Antibody substitutions at the surface of an AsnC/Lrp domain protein

The antibody Fv covers a patch of strands, loops and flanking helices, rich in charged side chains with a few nonpolar ones among them. This surface belongs to the transcription regulator AsnC/Lrp ligand binding domain-containing protein from candidate division MSBL1. All structures and outcomes here are computed, and none has been tested experimentally.

Target sequence: MSKFKFHLQLIGNGVEKMVEAIVLITTAVGMEEEVFDEVRKKPEVQKAVLITGQHDIMAIARADDIEEISKVLMTEVRNIDGVKSTSTSIVLR

Starting design: VH: EVQLVQSGAEVKKPGASVKVSCKASGYTFTLYRMHWVRQAPGQGLEWIGGIRPYRGKTIYRRKFQGRVTMTADTSTSTVYMELSSLRSEDTAVYYCAREYQGRFDYWGQGTLVTVSS VL: DVQVTQSPSSLSASVGDRVTITCRSSQSLLGELGNNFLSWYLHKPGKAPQLLIYEASNRASGVPDRFSGSGSGTDFTLTISSLQPEDFATYYCMQYQYYPITFGQGTKVEIK

A model of the two together, with the target as the first chain:
């Protein structure tokens, strides 16, 4: 359902605009800085910041489409030593 | 050290095809998109298309759609661009360029393709 | 396609001059999160293009501070504060907010 909805949204523009996403990351205790340094180096990550609260890092990712956001971030970000969980939200407006 | 090394110059006749290679080293090949950009004599830079080597996903400029094929070989860290049905207007220097966060930060040395009868 | 148009097409200047090149996009290059997806490249004959500026205003690594970029949305400027002999080249803006990626037509800077 959400994959189908994201696909329809991209088709509706007629001009292929790159997709942006917010990625929230929770790290192992004491790993915040190490994970932050690795996250901000990823090619699809255009910005990262350390944050307080339920998550430790917020990153802004940019890619060709929603599928690329999901697959690359899941395989690249989740594989960083110290990453416990990730949550990804596509930027609509 | 990041390096992109392209194959040598080519001379082709109209209607033929050309396949240019771009071998990458010094970085994790599958994480970075690779783009092809050309410059015809007396002209500006023209984007042809790009490929993400992870799973080989491509985007082509519309005018090249149907004539261009980009592929990636992860075992050799090499990207290929094949341009078919060559015309004299396809005479150009062809560059590969690595993308990092929208930056074409490393470029190959260029490959001259000459199409003449 | 999103067109980017540079001005001037060419110019002649002396060493030490301040040089300004403009780039206008047919669509806004401002992303939803506030970044401008416009870059500038330097290209000399027989050499590969060289990245100067990304995201409208950020200097790439190793680029001298005499190069600066500014602008937002549709109007962008590359400035060379004090032209040096090695700055003789053709300069290109490139938009990367939309596919296809497009370059400006180029600005040839000639040193007197």
């Amino acid at each position: 359902m959400s994959k189908f909805k994201f696909h329809l949204q991209l088709i509706g523009n007629g001009v292929e605009k790159m997709v942006e996403a917010i990625v929230l990351i929770t790290t192992a205790v004491g790993m915040e800085e190490e994970v932050f340094d690795e996250v901000r180096k990823k090619p699809e990550v255009q910005k990262a910041v350390l944050i307080t609260g339920q998550h430790d890092i917020m990153a802004i990712a940019r890619a060709d489409d929603i599928e690329e956001i999901s697959k690359v971030l899941m395989t690249e970000v989740r594989n960083i030593d110290g990453v416990k969980s990730t949550s990804t939200s596509i930027v609509l407006r | 050290e990041v390096q992109l090394v392209q194959s040598g110059a080519e001379v082709k006749k109209p209607g033929a095809s050309v396949k240019v290679s771009c071998k990458a080293s010094g970085y994790t090949f599958t994480l970075y998109r690779m783009h092809w950009v050309r410059q015809a004599p007396g002209q500006g830079l023209e984007w042809i298309g790009g490929i993400r080597p992870y799973r080989g996903k491509t985007i082509y400029r519309r005018k090249f759609q149907g004539r261009v094929t980009m592929t990636a070989d992860t075992s050799t860290s090499t990207v290929y661009m094949e341009l078919s049905s060559l015309r004299s207007e396809d005479t150009a220097v062809y560059y590969c360029a690595r993308e990092y966060q929208g930056r074409f930060d490393y470029w190959g040395q260029g490959t001259l393709v000459t199409v003449s009868s | 396609d999103v067109q980017v148009t540079q001005s001037p097409s060419s110019l002649s200047a002396s060493v030490g001059d301040r040089v300004t090149i403009t780039c206008r996009s047919s669509q806004s290059l401002l992303g939803e999160l506030g970044n401008n997806f416009l870059s500038w490249y330097l290209h000399k004959p027989g050499k590969a293009p060289q990245l100067l500026i990304y995201e409208a205003s950020n200097r790439a690594s190793g680029v001298p501070d005499r190069f600066s970029g500014s602008g937002s949305g549709t109007d962008f400027t590359l400035t060379i504060s004090s032209l040096q002999p090695e700055d003789f080249a053709t300069y290109y803006c490139m938009q990367y907010q939309y596919y296809p990626i497009t370059f400006g037509q180029g600005t040839k800077v000639e040193i007197k």

Numbering runs sequentially along each chain and follows no antibody scheme. At the start, the heavy chain meets the target's loop around Pro43 and its acidic Glu44, Asp64, Asp65 and Glu68. The light chain lies along target Val15 to Met18 and across the strands bearing Glu20, Gln46, Ile60 and Arg62.

Relative to the starting design, heavy-chain L31K makes the antibody a poorer predicted binder. The leucine, in CDR-H1, rests against target Pro43 and Glu76. Lysine might seem a natural partner for that glutamate, but the variant cannot be placed reliably, so its contacts are unknown. Losing a nonpolar neighbour for the proline is a plausible cost.

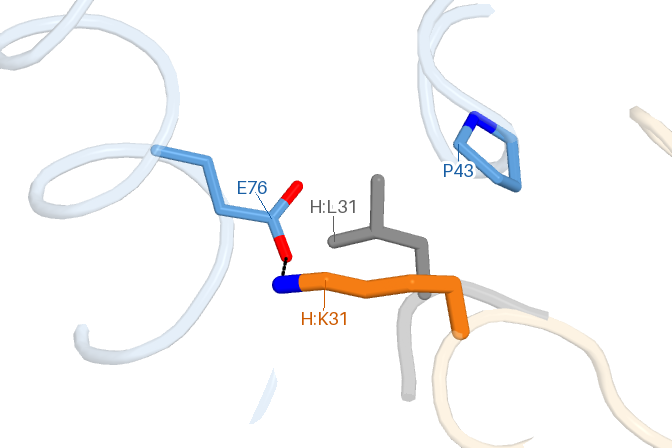
Heavy-chain L31K beside target Pro43 and Glu76, with the old side chain gray, the new one orange and target residues blue. Each close-up shows one of several predicted models, with close polar atoms joined by dashes; some don't hold up in repeat predictions, and the text doesn't count them.

Once heavy-chain Q101W is introduced, the modelled interaction weakens greatly. This CDR-H3 glutamine hydrogen bonds to the backbone of target Arg40, Lys42 and Val45, while its own backbone pairs with that of target Pro43. No dependable structure emerges with tryptophan. Its bulky ring probably cannot fit the loop or reproduce the bonds of a slender amide.

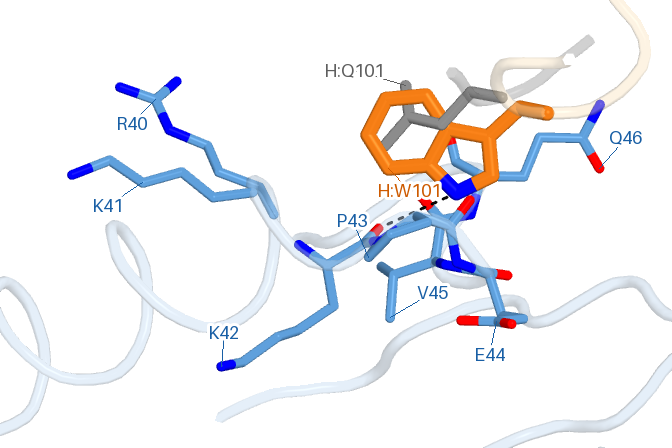
Heavy-chain Q101W with the target segment from Arg40 to Gln46.

For heavy-chain L31K together with light-chain Y99P, predicted binding deteriorates sharply relative to the starting design. The CDR-L3 tyrosine pairs backbone to backbone with target Glu16, lies against Met18 and hydrogen bonds to Asp64. The variant's arrangement is uncertain, but proline has no backbone NH, aromatic ring or hydroxyl to offer. Since L31K alone costs less, Y99P probably adds damage.

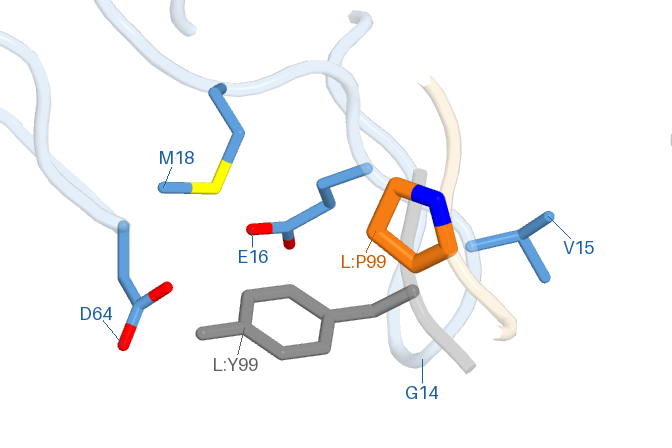
Light-chain Y99P near target Val15, Glu16, Met18 and Asp64.

Under heavy-chain Y100E, predicted affinity goes down steeply. The CDR-H3 tyrosine leans on target Pro43, and the position of its replacement is unresolved. Aromatic rings sit well against proline, whereas a carboxylate is costly to remove from water, which may explain the loss.

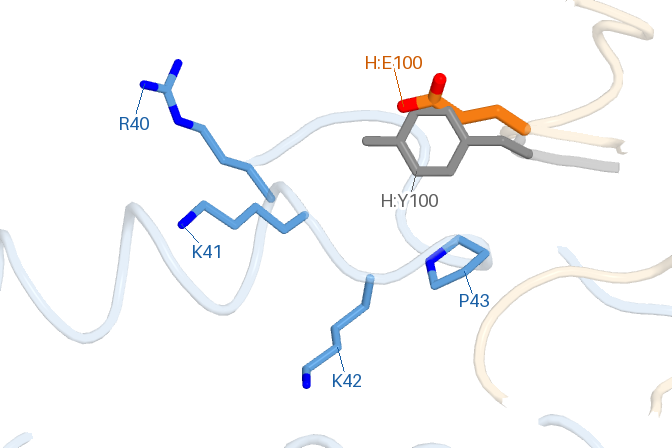
Heavy-chain Y100E beside target Arg40, Lys41, Lys42 and Pro43.

Compared with the starting design, heavy-chain R33K makes the antibody a better predicted binder. The CDR-H1 arginine forms salt bridges with target Asp64 and Glu68, while lysine keeps only the one to Asp64. The contacts do not explain the gain, though a smaller charged group may be easier to accommodate. This variant becomes the best design so far.

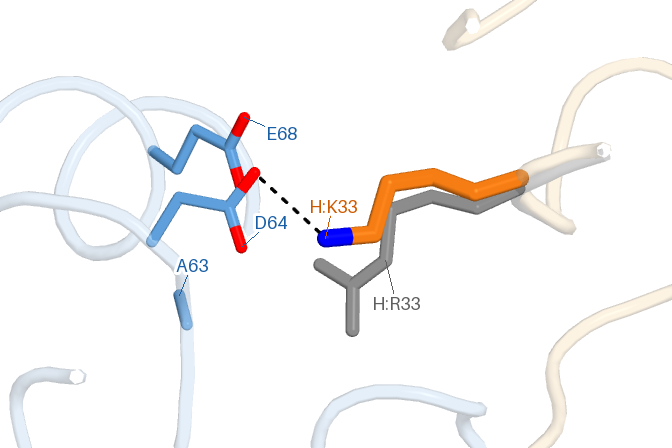
Heavy-chain R33K with target Ala63, Asp64 and Glu68.

Once heavy-chain Y100I is introduced into that design, the computed interaction weakens. Isoleucine only grazes target Pro43, where tyrosine makes firm contact, and the salt bridge to target Glu68 passes from heavy-chain Lys57 to heavy-chain Lys33. Nonpolar character alone seems insufficient here. With the glutamate result, this suggests that the reach and flat face of a ring matter.

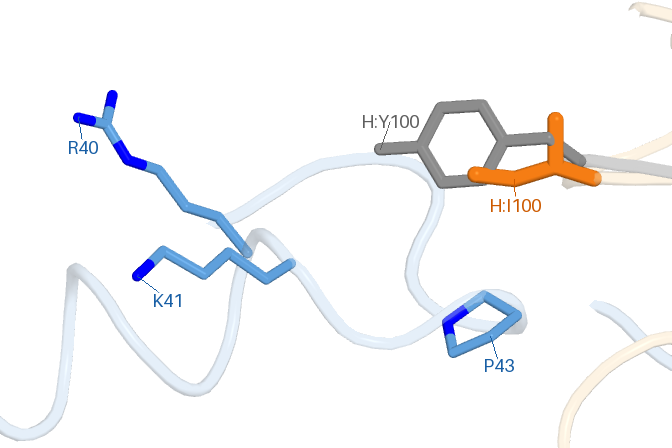
Heavy-chain Y100I near target Arg40, Lys41 and Pro43.

For light-chain G31S, predicted binding improves on the best design so far. The CDR-L1 glycine hardly reaches target Glu20, whereas serine hydrogen bonds to it. The backbone of light-chain Glu32 gives up its own bond to that glutamate, so the hydroxyl is perhaps the better placed donor. The substitution is carried forward.

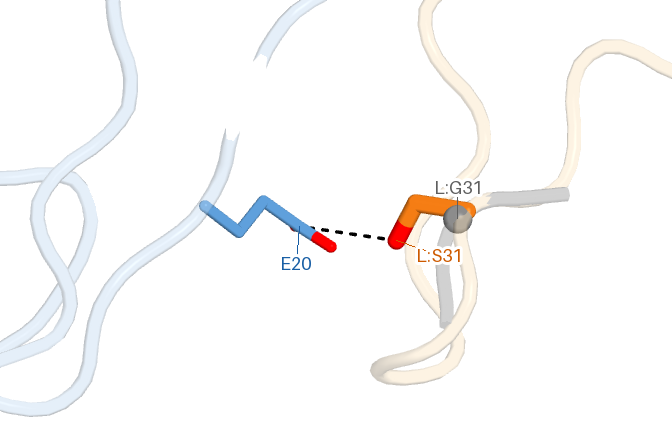
Light-chain G31S beside target Glu20.

Under heavy-chain Q101N, expected affinity holds about steady. The shorter amide loses the bonds to the backbone of target Arg40 and Lys42, but bonds to that of Pro43 and Val45 and touches Gln46. Among other shifts, target Arg62 gains a salt bridge with heavy-chain Glu99 and loses a hydrogen bond with light-chain Gln97. These exchanges may cancel out, and glutamine stays.

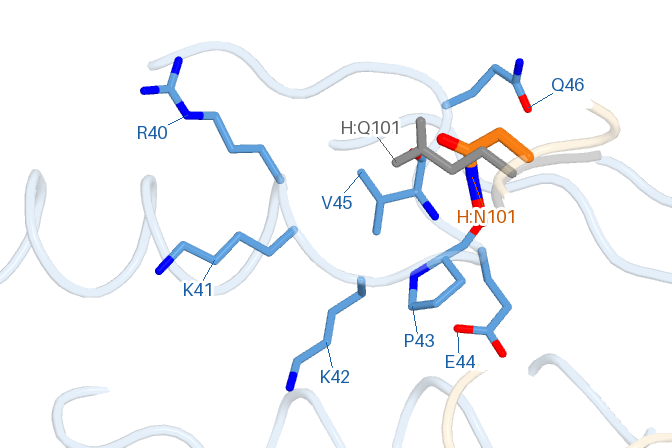
Heavy-chain Q101N with target residues Arg40 through Gln46.

Relative to the best design so far, light-chain F37M yields a poorer predicted binder. The CDR-L1 phenylalanine lies against both target Gln46 and Arg62, but methionine retains only Arg62. A rigid ring probably covers these side chains better than a flexible chain does. Gains elsewhere, including a salt bridge from heavy-chain Lys57 to target Glu67, do not make up the difference.

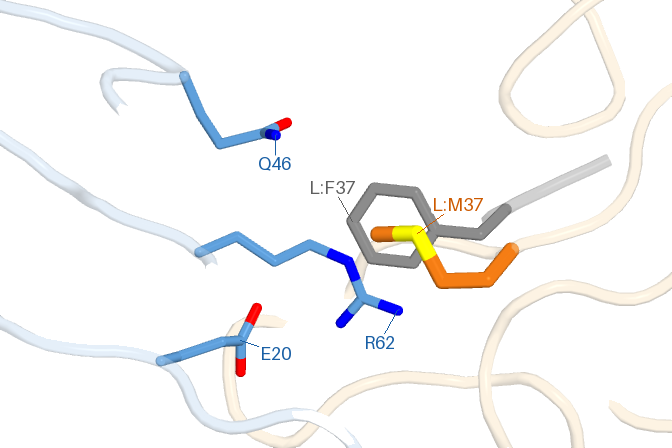
Light-chain F37M among target Glu20, Gln46 and Arg62.

Once heavy-chain G102S is introduced, the modelled interaction strengthens. The CDR-H3 glycine merely brushes target Arg62, while serine hydrogen bonds to both Gln46 and Arg62. A small hydroxyl that can donate and accept appears well suited to this polar spot. Light-chain Glu55 loses its bond to target Gln46, but light-chain Tyr96 now contacts target Met18, and the light-chain Glu32 backbone regains target Glu20. The serine is kept.

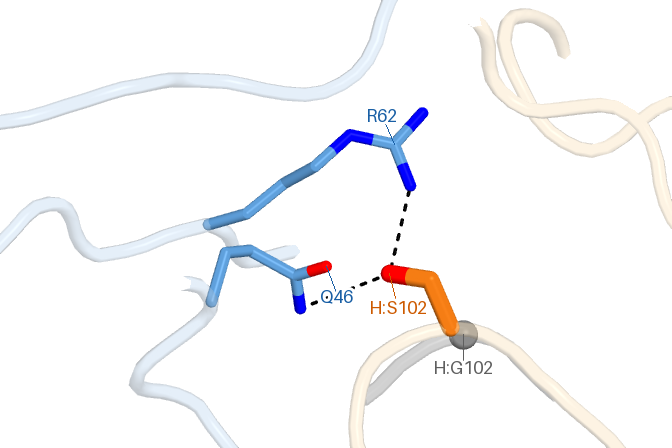
Heavy-chain G102S with target Gln46 and Arg62.

For heavy-chain Y100F combined with light-chain N35I, computed binding improves over the best design so far. Phenylalanine keeps the ring against target Lys41 and Pro43, giving up the hydrogen bond that tyrosine by now makes to the Lys41 backbone. In CDR-L1, the asparagine has no consistent partner, whereas isoleucine settles against target Gln46, Lys47 and Ile60.

Elsewhere, light-chain Leu33 reaches target Ile22 and light-chain Glu55 bonds to target Gln46 again. Heavy-chain Tyr54 meets target Lys71, and the like charge of heavy-chain Arg55 is no longer close to that lysine. A larger nonpolar patch is an appealing explanation, but neither substitution is tested alone, so the credit stays with the pair. Both are carried forward.

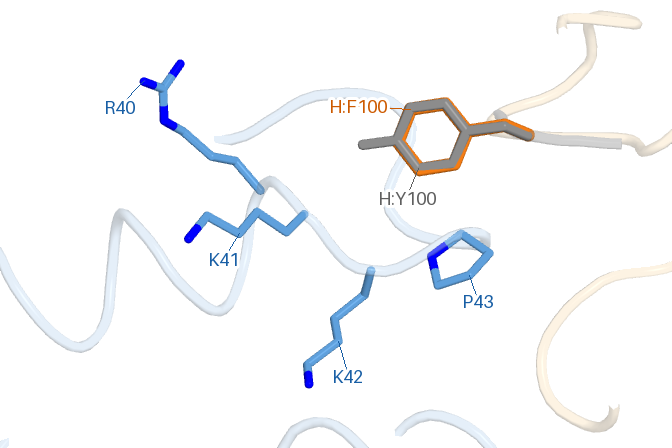
Heavy-chain Y100F beside target Arg40, Lys41, Lys42 and Pro43.

Under heavy-chain K33I and Q101S together, predicted affinity goes down markedly. Isoleucine forfeits the salt bridge to target Asp64 and finds no lasting contact. Serine still bonds to the backbone of target Pro43 and Val45 but misses Arg40 and Lys42. Target Asp64 picks up heavy-chain Arg52 while losing its hydrogen bond with light-chain Tyr99, and heavy-chain Arg55 pairs with target Glu68 but again approaches Lys71. Either substitution, or both, could be responsible.

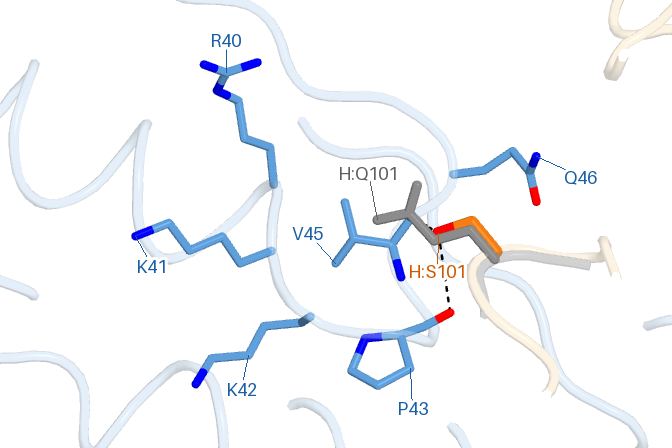
Heavy-chain Q101S near target Arg40, Lys42, Pro43, Val45 and Gln46.

Relative to the best design so far, heavy-chain Y54W makes a roughly equivalent predicted binder. Either ring at this CDR-H2 position rests against target Lys71, and the variant loses the hydrogen bond from light-chain Gln97 to target Arg62. The larger ring seems to find nothing more to cover, and tyrosine remains.

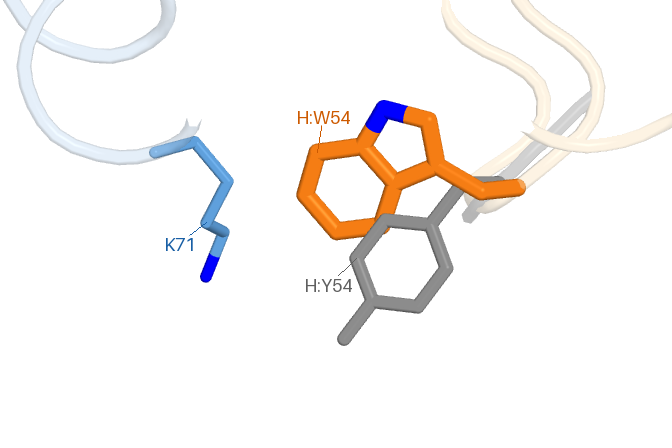
Heavy-chain Y54W beside target Lys71.

Once heavy-chain K57Y is introduced, the computed interaction stays much as it is. The CDR-H2 lysine forms salt bridges with target Asp65 and Glu68, while tyrosine only skims Glu67. Heavy-chain Arg55 gains a bridge to target Glu67, which may compensate, or the original pairs may simply contribute little. The substitution is not kept.

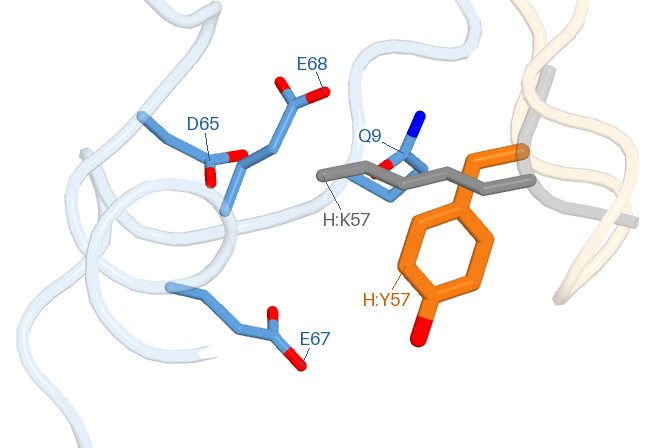
Heavy-chain K57Y with target Asp65, Glu67 and Glu68.

For heavy-chain Q101N, now made in the current best design, predicted binding deteriorates greatly. Asparagine bonds to the backbone of target Lys42, Pro43 and Val45 and touches Gln46, but loses the bond to Arg40 and the close fit against Pro43 and Val45. The same substitution is about neutral before heavy-chain G102S, heavy-chain Y100F and light-chain N35I are present. The contacts do not fully explain this difference, although no compensating ones appear elsewhere this time, so the later interface may have less freedom to adjust.

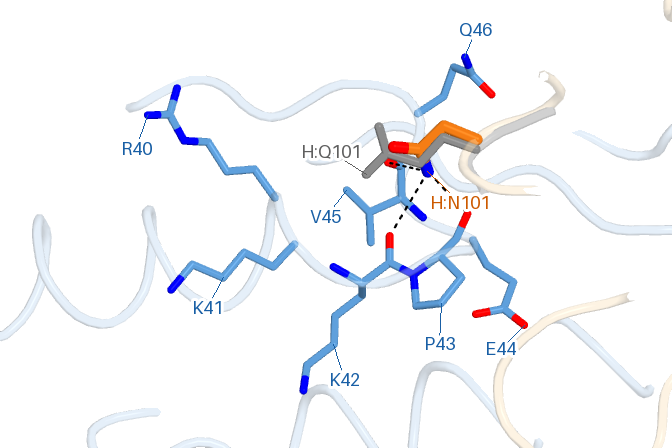
Heavy-chain Q101N alongside the target stretch from Arg40 to Gln46.

Under light-chain Q97Y, predicted affinity holds roughly steady. The CDR-L3 glutamine hydrogen bonds to target Arg62, while tyrosine bonds to it through its own backbone and lies against target Lys17. That lysine loses its salt bridge with light-chain Glu32, in what looks like an even trade. Glutamine is retained.

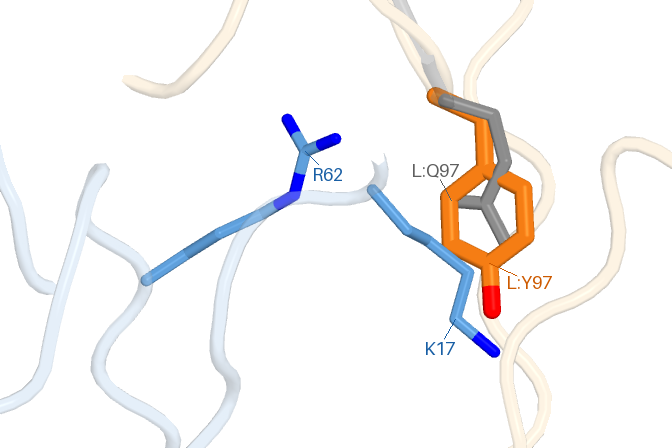
Light-chain Q97Y with target Lys17 and Arg62.

The best design overall carries heavy-chain R33K, Y100F and G102S with light-chain G31S and N35I. It is predicted to bind far better than the starting design, and its interface is modelled with confidence.

Final design: VH: EVQLVQSGAEVKKPGASVKVSCKASGYTFTLYKMHWVRQAPGQGLEWIGGIRPYRGKTIYRRKFQGRVTMTADTSTSTVYMELSSLRSEDTAVYYCAREFQSRFDYWGQGTLVTVSS VL: DVQVTQSPSSLSASVGDRVTITCRSSQSLLSELGINFLSWYLHKPGKAPQLLIYEASNRASGVPDRFSGSGSGTDFTLTISSLQPEDFATYYCMQYQYYPITFGQGTKVEIK

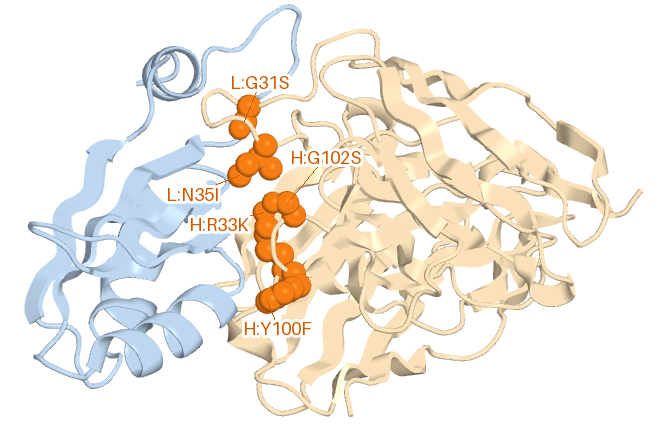
The final complex, with the target pale blue, the antibody pale orange and the side chains that differ from the start as orange spheres.

The predictions favor an antibody whose CDR-H3 closely follows the target loop around Pro43. That means an aromatic ring at heavy-chain position 100, glutamine at 101 to reach the target backbone, and serine at 102 to bond with target Gln46 and Arg62. In CDR-H1, they prefer leucine to lysine at position 31, and lysine to arginine at 33, opposite target Asp64. On the light chain, they favor serine at 31 for target Glu20, phenylalanine at 37 across target Gln46 and Arg62, and probably tyrosine at 99. Light-chain Ile35, which joins light-chain Leu33 over target Ile60, is supported only in combination with heavy-chain Phe100.

Heavy-chain positions 54 and 57 and light-chain position 97 accept the aromatic replacements tried, without predicted gain. The predictions argue against an acidic or branched aliphatic side chain at heavy-chain 100, methionine at light-chain 37 and probably proline at light-chain 99. They also disfavor enlarging or shortening heavy-chain Gln101, where a substitution tolerated in one design can be costly in another.